# A helical minibinder at the surface of a HepT-like domain

The target is a HepT-like domain-containing protein: MDKLHKQIRAEEENVEIALGNLKQTIEREEKTVIELAAIGTFLHNIYNGVENILKQIIVANGGELPMSGTWHKDLLNLSVSMGIISEELSDELYRYLTFRHFFVHAYGFMIEETQLEDLVNDIPEIWSQFLSETENYLKE

The starting design is a minibinder of 71 residues: SEELRRRKARIFHIVKILQFLEARRRQVEGMTFEEVRAMIKEFIAELNEEYPEFAADISDEEIDRIIELFQ

Backbone model:
């Protein structure tokens, strides 16, 4: 359990850095292609950190990680079925998975600030909910 | 279109630079702004050689703007 807590803490710190960088970026008065690309990158990094934490919890609690071509979505579904996160939180996180897929394949061809607005506005509370739910699970 | 291709190439570079800095966060914390700028310029030259189809011109002002986002 000490090893699992250290691994999770490390990913939490990476996510919190990305959240801080995201906050600084959205506070800029002018948003050029640089700021829009940065917002996408930080959202991508935040979601990666969430997945890494879920993987670590699943493996430590006897689960098998999905290996299919839909493994990202399967990971969220497995996390719900094991009780690690609520279905409501999984539905919110799925919005970020959808964006990640778009971002990786499109690389901002159609990225505009308005497309990112809801994702950016919602992520601090979603992250706080994620921390709360995973901490509750790990308390047993 | 060519304008779309240029936008995609620029976004490709900006994303790669940000991920490059993230991977080196602890090293970068110990560097001056000028040292980080020089490291990024070297990285851009490598990207342009490795991915000529995504070659992009990222100005010194744009590099500085990227560095300022990364803290």
């Amino acid at each position: 359990m000490d090893k699992l807590h250290k691994q999770i803490r490390a990913e939490e710190e990476n996510v919190e850095i990305a959240l801080g960088n995201l906050k600084q970026t959205i506070e800029r008065e002018e948003k050029t292609v640089i700021e829009l690309a940065a917002i996408g990158t930080f959202l991508h990094n935040i979601y990666n950190g969430v997945e890494n934490i879920l993987k670590q919890i699943i493996v430590a609690n006897g689960g098998e990680l999905p290996m299919s071509g839909t493994w990202h979505k399967d990971l969220l579904n497995l996390s719900v079925s094991m009780g690690i996160i609520s279905e409501e939180l999984s539905d919110e996180l799925y919005r970020y998975l959808t964006f990640r897929h778009f971002f990786v394949h499109a690389y901002g061809f159609m990225i505009e600030e308005t497309q990112l607005e809801d994702l950016v506005n919602d992520i601090p509370e979603i992250w706080s909910q994620f921390l709360s739910e995973t901490e509750n699970y790990l308390k047993e | 279109s060519e304008e779309l291709r240029r936008r995609k190439a620029r976004i490709f570079h900006i994303v790669k630079i940000l991920q490059f800095l993230e991977a080196r966060r602890r090293q970068v914390e110990g560097m001056t702004f000028e040292e980080v700028r020089a490291m990024i310029k070297e990285f851009i030259a490598e990207l342009n050689e490795e991915y000529p189809e995504f070659a992009a011109d990222i100005s010194d002002e744009e590099i500085d703007r990227i560095i300022e986002l990364f803290q």

The site is mostly helical. Through its middle run target V33, I34, A37, A38, T41 and F42, a largely nonpolar strip in which the alanines leave room for an incoming side chain. On one side lie the target aromatics F103, Y107 and F109, the latter two in a loop with accessible backbone. On the other is a more polar edge formed by target N21, Q24, T25, R28, E30 and E35.

The binder lays helix 1 along the central strip and the aromatic loop, while helix 3 meets the polar edge and target I34. Nothing here is measured in the lab: the structures come from a prediction model, and each effect is called from that model's assessment of the interface. Every step is compared with the parent, meaning the best design up to that point.

## Helix 3 and the polar edge

Step 1, E68D, leaves the ranking about where it was. In the parent, binder E68 forms a salt bridge with target R28 and a backbone hydrogen bond to target Q24. Aspartate keeps the charge but is a methylene shorter, and in the model it retains the hydrogen bond while losing the salt bridge. That ion pair therefore seems to contribute little. The parent keeps E68.

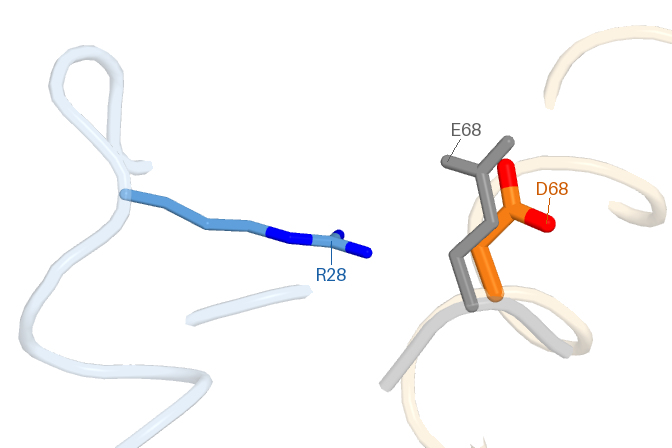
Binder E68D beside target R28, with the old side chain in gray, the new one in orange and the target residue in blue. Only one of the repeated predictions is pictured each time, with dashes for its possible hydrogen bonds; a bond that most other predictions lack is treated as absent in the text.

Step 2 is L69I, and the modelled interface improves. The leucine, near the end of helix 3, rests against target T25 and R28. Isoleucine keeps R28 and trades T25 for target I34, E35, A38 and F42, while binder R65 stops packing against target E35. Since the two side chains are isomers, the gain is probably one of shape: branching at the beta carbon appears to direct the same nonpolar bulk toward the central strip. L69I is carried forward.

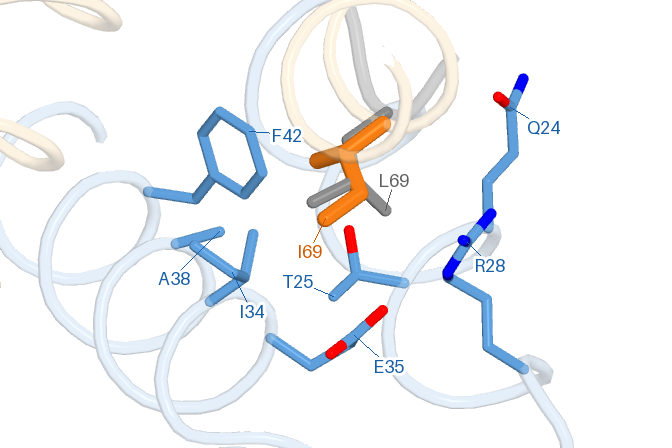
Binder L69I among target T25, R28, I34, E35, A38 and F42.

## Around target T41 and N21

With Q19N, step 3, the computed interface is essentially as good as before. Binder Q19, on helix 1, lies against target T41 and hydrogen bonds to target N45. The shorter amide still reaches N45 but no longer packs against T41, so that packing looks dispensable at this position. The substitution is not retained.

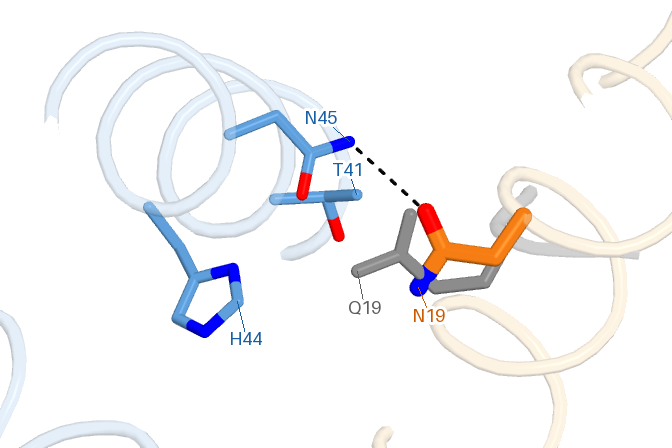
Binder Q19N with target T41, H44 and N45.

Step 4, L18N, is computed to be strongly unfavorable. Binder L18 projects from helix 1 onto target A38 and T41, and asparagine holds on to T41 alone. The likely cost is both the lost cover over the alanine and the placing of an amide, which must shed water, against a mostly nonpolar surface. Asparagine is thus tolerated at binder position 19 but not at its neighbor, and L18 stays.

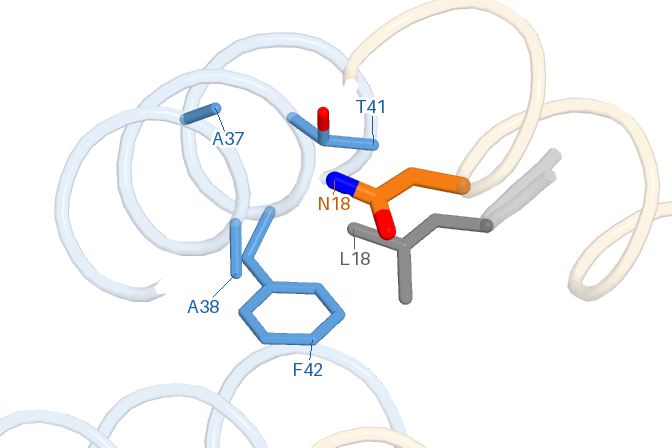
Binder L18N facing target A37, A38, T41 and F42.

In step 5, E22A makes no appreciable difference to the ranking. Binder E22, a turn further along helix 1, only grazes target I17 and N21, and alanine is just within reach of target N45. Elsewhere, binder L18 picks up target A37 and binder F70 picks up target F42. In exchange, binder R7 loses its hydrogen bond to the target I111 backbone, and binder I69 comes away from target R28 and E35. These shifts may offset each other, and the glutamate itself appears unnecessary. The parent is unchanged.

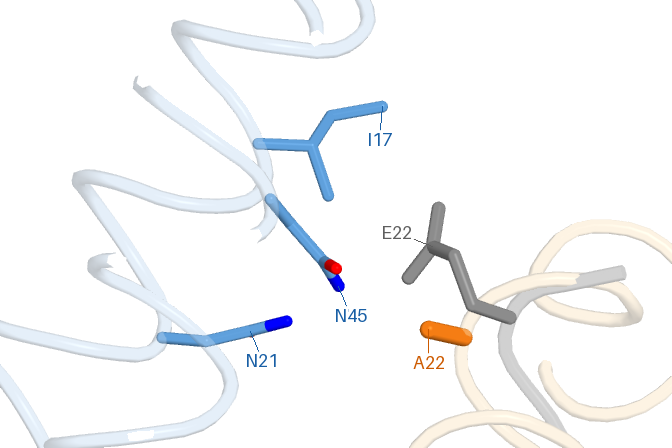
Binder E22A near target I17, N21 and N45.

Step 6 combines I66E+F70H toward the binder's C terminus and ranks far lower. In the parent, binder I66 sits against target I34, while F70 makes only glancing contact with target N21. The model cannot place the variant on the target with confidence, so there are no new contacts to interpret. A carboxylate beside the nonpolar I34 is a plausible liability, but its effect cannot be separated from that of the histidine. Neither is kept.

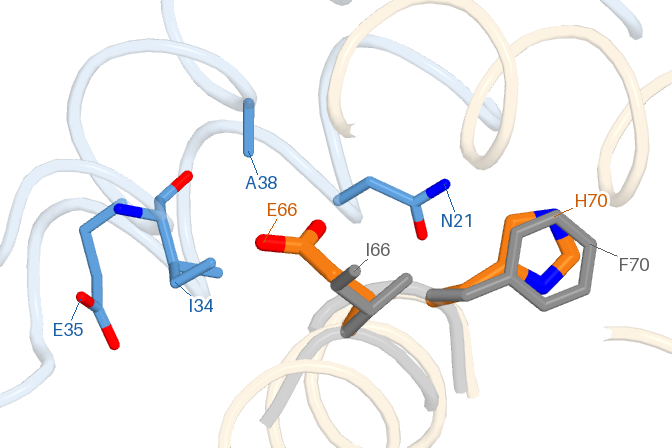
Binder I66E+F70H, laid onto the parent's pose, with target N21, I34, E35 and A38.

Step 7 makes E22Q, and the modelled interface deteriorates. Where the glutamate skims target I17 and N21, glutamine forms a hydrogen bond to target N45. The contacts do not explain the decline, and loss of charge alone cannot either, because alanine is tolerated here. E22 remains.

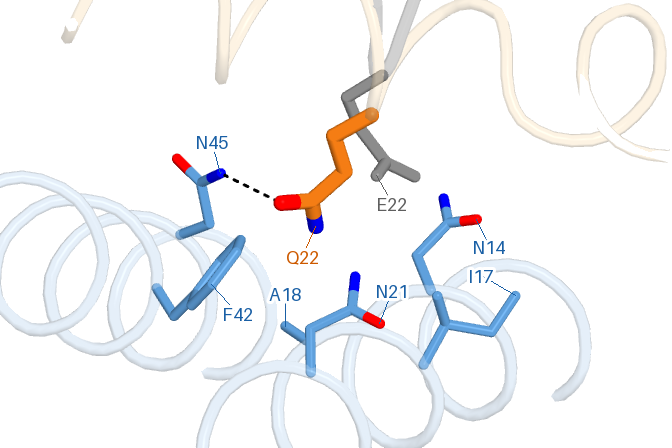
Binder E22Q with target I17, N21, F42 and N45 among the surrounding residues.

## The aromatic loop

Step 8, R7W+E62Y, is expected to reduce affinity sharply. Binder R7, early in helix 1, donates a hydrogen bond to the backbone of target I111. Tryptophan gives this up and leans on target V33 instead. On helix 3, tyrosine keeps the contact that binder E62 makes with target I34 and adds target V33. Arginine is well suited to reaching backbone carbonyls, so losing that link to the loop may be the cost, although two large rings might also crowd V33. The pair does not tell us which substitution is responsible, and both are dropped.

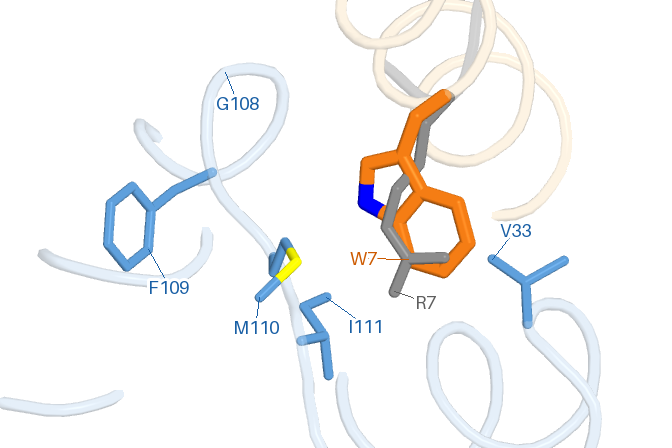
Binder R7W with target V33 and the loop from G108 to I111.

V15G, in step 9, ranks lower than the parent. Binder V15 packs against target F103 from the middle of helix 1, whereas glycine merely brushes target T41. Binder F12 also loses target Y107 and binder I14 loses target V33, although L18 gains target F42. Removing the side chain probably leaves a gap beside the aromatics, and glycine's flexibility may loosen the helix as well. The valine is retained.

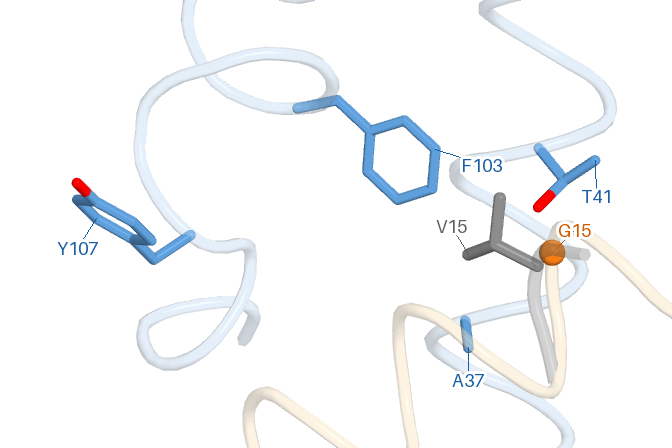
Binder V15G with target A37, T41, F103 and Y107.

## The central strip and its margins

Step 10 introduces I14V+F43Y, which is computed to be favorable. Binder I14 covers target V33, I34 and A37, and the smaller valine covers I34, A37 and A38. Binder position 43, in helix 2, has no persistent contact with the target as either residue. Around them, binder R7 gains packing against target V33, L18 reaches target F42, and R65 forms a salt bridge with target E30. Valine may let helix 1 settle more closely over the alanines, or tyrosine may act through the binder's own fold. Neither is tested alone, and both enter the parent.

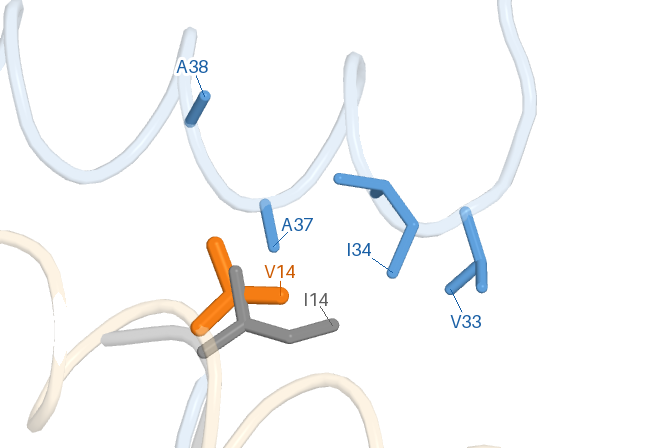
Binder I14V over target V33, I34, A37 and A38.

Step 11, Q71S, is neutral in the model. This is the binder's terminal residue, beyond helix 3, and both glutamine and serine make only marginal contact with target Q24. Exchanging polar side chains at such a loosely engaged position presumably changes little. The parent keeps Q71.

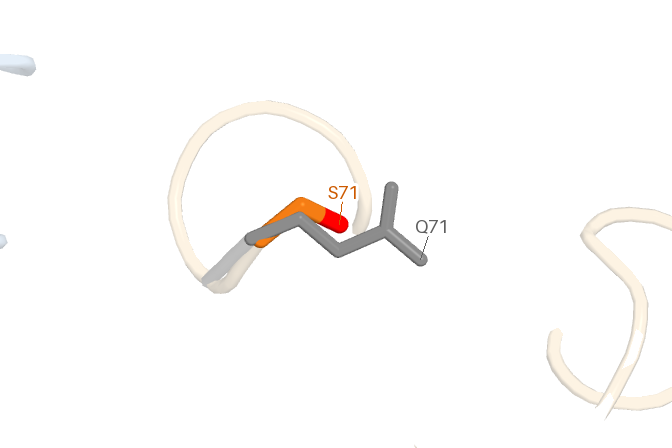
Binder Q71S, with no target residue near enough to be drawn.

With V14W+F54L in step 12, the modelled interface deteriorates severely. Tryptophan touches target V33 and I34 but gives up the valine's contacts with target A37 and A38. Binder position 54, in a loop, makes no lasting target contact before or after. Along helix 1, R7 and I11 both lose target V33, and R7 also loses its bond to the target I111 backbone. New packing appears from binder I11, Q19 and E22 to target G108, T41 and F42, respectively. The pattern suggests an indole too large for the space over the alanines, displacing the helix, though an internal effect of F54L cannot be excluded. The pair is discarded.

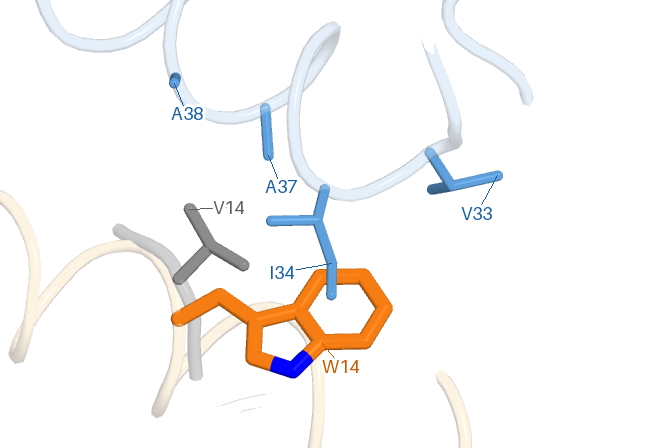
Binder V14W against target V33, I34, A37 and A38.

Step 13, V14N+L18T, ranks far below the parent. Asparagine keeps only target I34, leaving A37 and A38, while threonine still meets the leucine's partners, target A38, T41 and F42. Binder R7 loses target V33, I11 exchanges target A37 and Y107 for G108, and Q19 and E22 again move onto target T41 and F42. Both substitutions bring polar groups onto the nonpolar strip, which probably costs more in desolvation than the remaining contacts repay. How the penalty divides between them is unknown, and neither is carried forward.

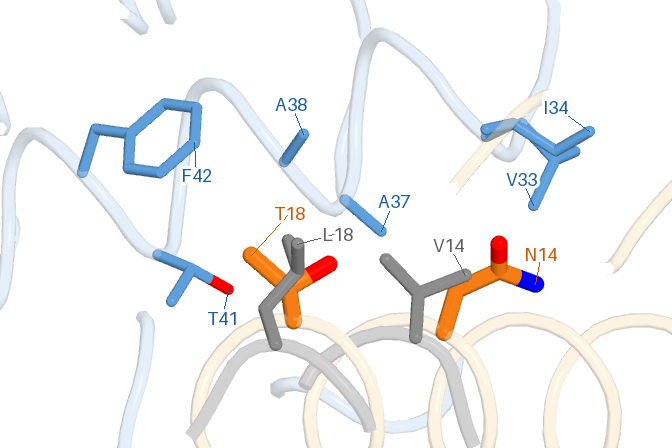
Binder V14N+L18T along target V33, I34, A37, A38, T41 and F42.

Step 14 applies E68D to the current parent, and the ranking holds level. The salt bridge to target R28 again disappears, and the aspartate residue makes a backbone hydrogen bond to target Q24. Binder Q19 gains target T41 as R65 loses target I34. Seeing the same result in two backgrounds strengthens the inference that this salt bridge is optional. E68 stays in place.

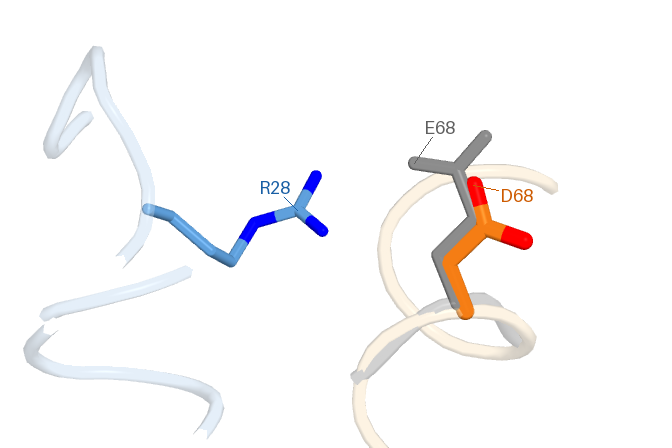
Binder E68D next to target R28.

## Target V33, I34 and the neighboring loop

In step 15, F54V+E62Q is computed to be neither favorable nor unfavorable. Binder position 54 still has no stable target contact, and glutamine at 62 lies against target I34 as glutamate does. That contact probably uses the methylenes the two side chains share, with little need for the charge. Binder I11 and F12 both lose target Y107 without an evident net cost. The parent stands.

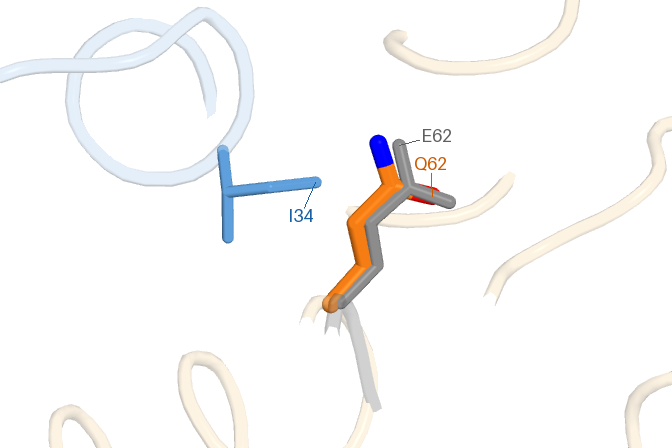
Binder E62Q beside target I34.

Step 16, R10M, is expected to enhance affinity. Binder R10, on helix 1, packs against target V33, and methionine spans both V33 and I34. The arginine shows no salt bridge or hydrogen bond to the target, so a flexible, uncharged side chain is plausibly a better match for these two branched hydrophobic residues. Binder I11 loses target Y107, but the balance is favorable and R10M joins the parent.

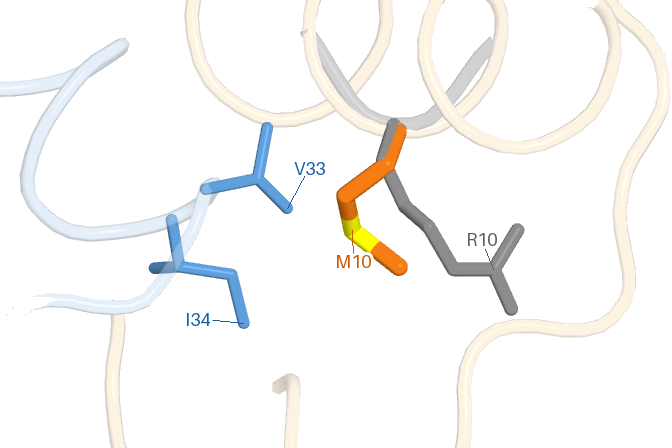
Binder R10M with target V33 and I34.

Step 17 pairs I11L+E62M and ranks lower. Binder I11 sits between the central strip and the loop, touching target V33, A37, G108 and F109, and leucine keeps all but G108. Methionine at 62 meets target I34 just as glutamate does. Meanwhile binder R65 gains packing against target E35, and I69 loses target T25. A poorer fit of leucine against the loop is one reading, but the contact changes are modest and neither substitution is isolated. Both are left behind.

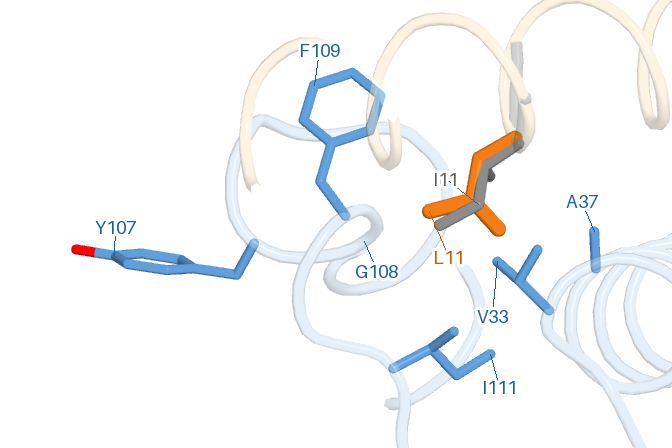
Binder I11L among target V33, A37, Y107, G108, F109 and I111.

K16N, step 18, ranks about level with the parent. Lysine and asparagine at this helix 1 position both scarcely reach target Y107, which suggests a peripheral role. Binder E68 and I69 gain backbone hydrogen bonds to target Q24 with no clear benefit, and the substitution is not adopted.

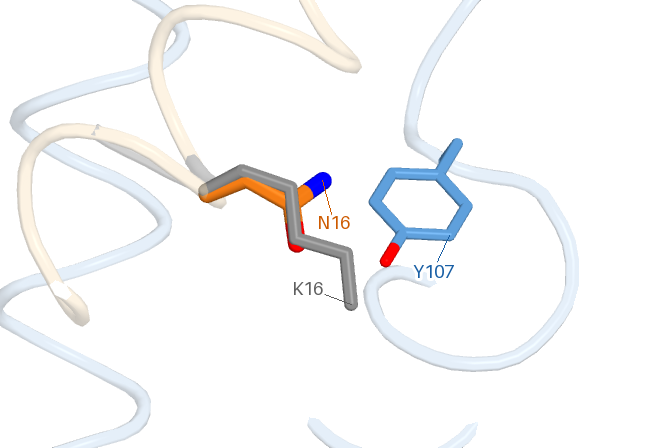
Binder K16N near target Y107.

## The interface as a whole

The best design is the one from step 16, carrying R10M+I14V+F43Y+L69I. It ranks far higher than the start, and its interface is predicted with confidence.

Its sequence is: SEELRRRKAMIFHVVKILQFLEARRRQVEGMTFEEVRAMIKEYIAELNEEYPEFAADISDEEIDRIIEIFQ

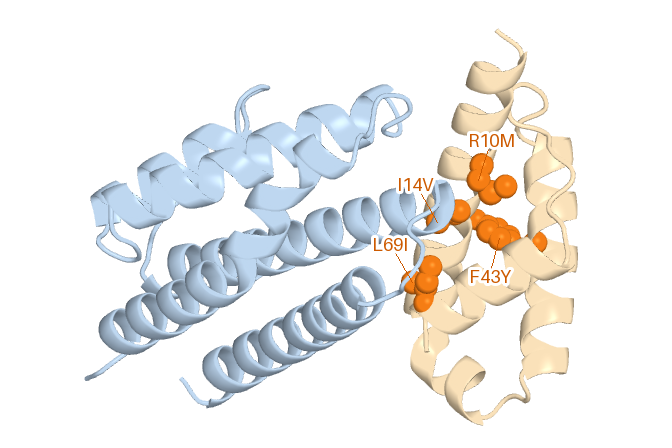
The final complex, with the target in pale blue, the binder in pale orange and the side chains that differ from the start as orange spheres.

The predictions favor a binder that covers the target strip from V33 to F42 with closely fitted aliphatic side chains. On helix 1, that means methionine at 10 over target V33 and I34, a compact residue such as valine at 14 over the alanines, and leucine at 18 against target A38, T41 and F42. On helix 3, isoleucine at 69 is preferred to leucine. The support for valine at 14 comes only together with tyrosine at 43.

Toward the aromatic loop, the favored design has valine at binder position 15 against target F103 and Y107, isoleucine at 11 against target G108 and F109, and arginine at 7 bonding to the loop backbone. The evidence for positions 7 and 11, and for keeping isoleucine at 66 near target I34, rests on paired substitutions.

The periphery is more permissive. Binder positions 16, 19, 68 and 71 accept the shorter polar residues tried, without gain, and position 22 accepts alanine though not glutamine. What the predictions disfavor is asparagine at 18, glycine at 15, and combinations that put polar or charged groups at 14, 18 or 66 or tryptophan at 7 or 14. On this surface, predicted affinity appears to depend more on the shape of the nonpolar packing than on polar contacts at the edge.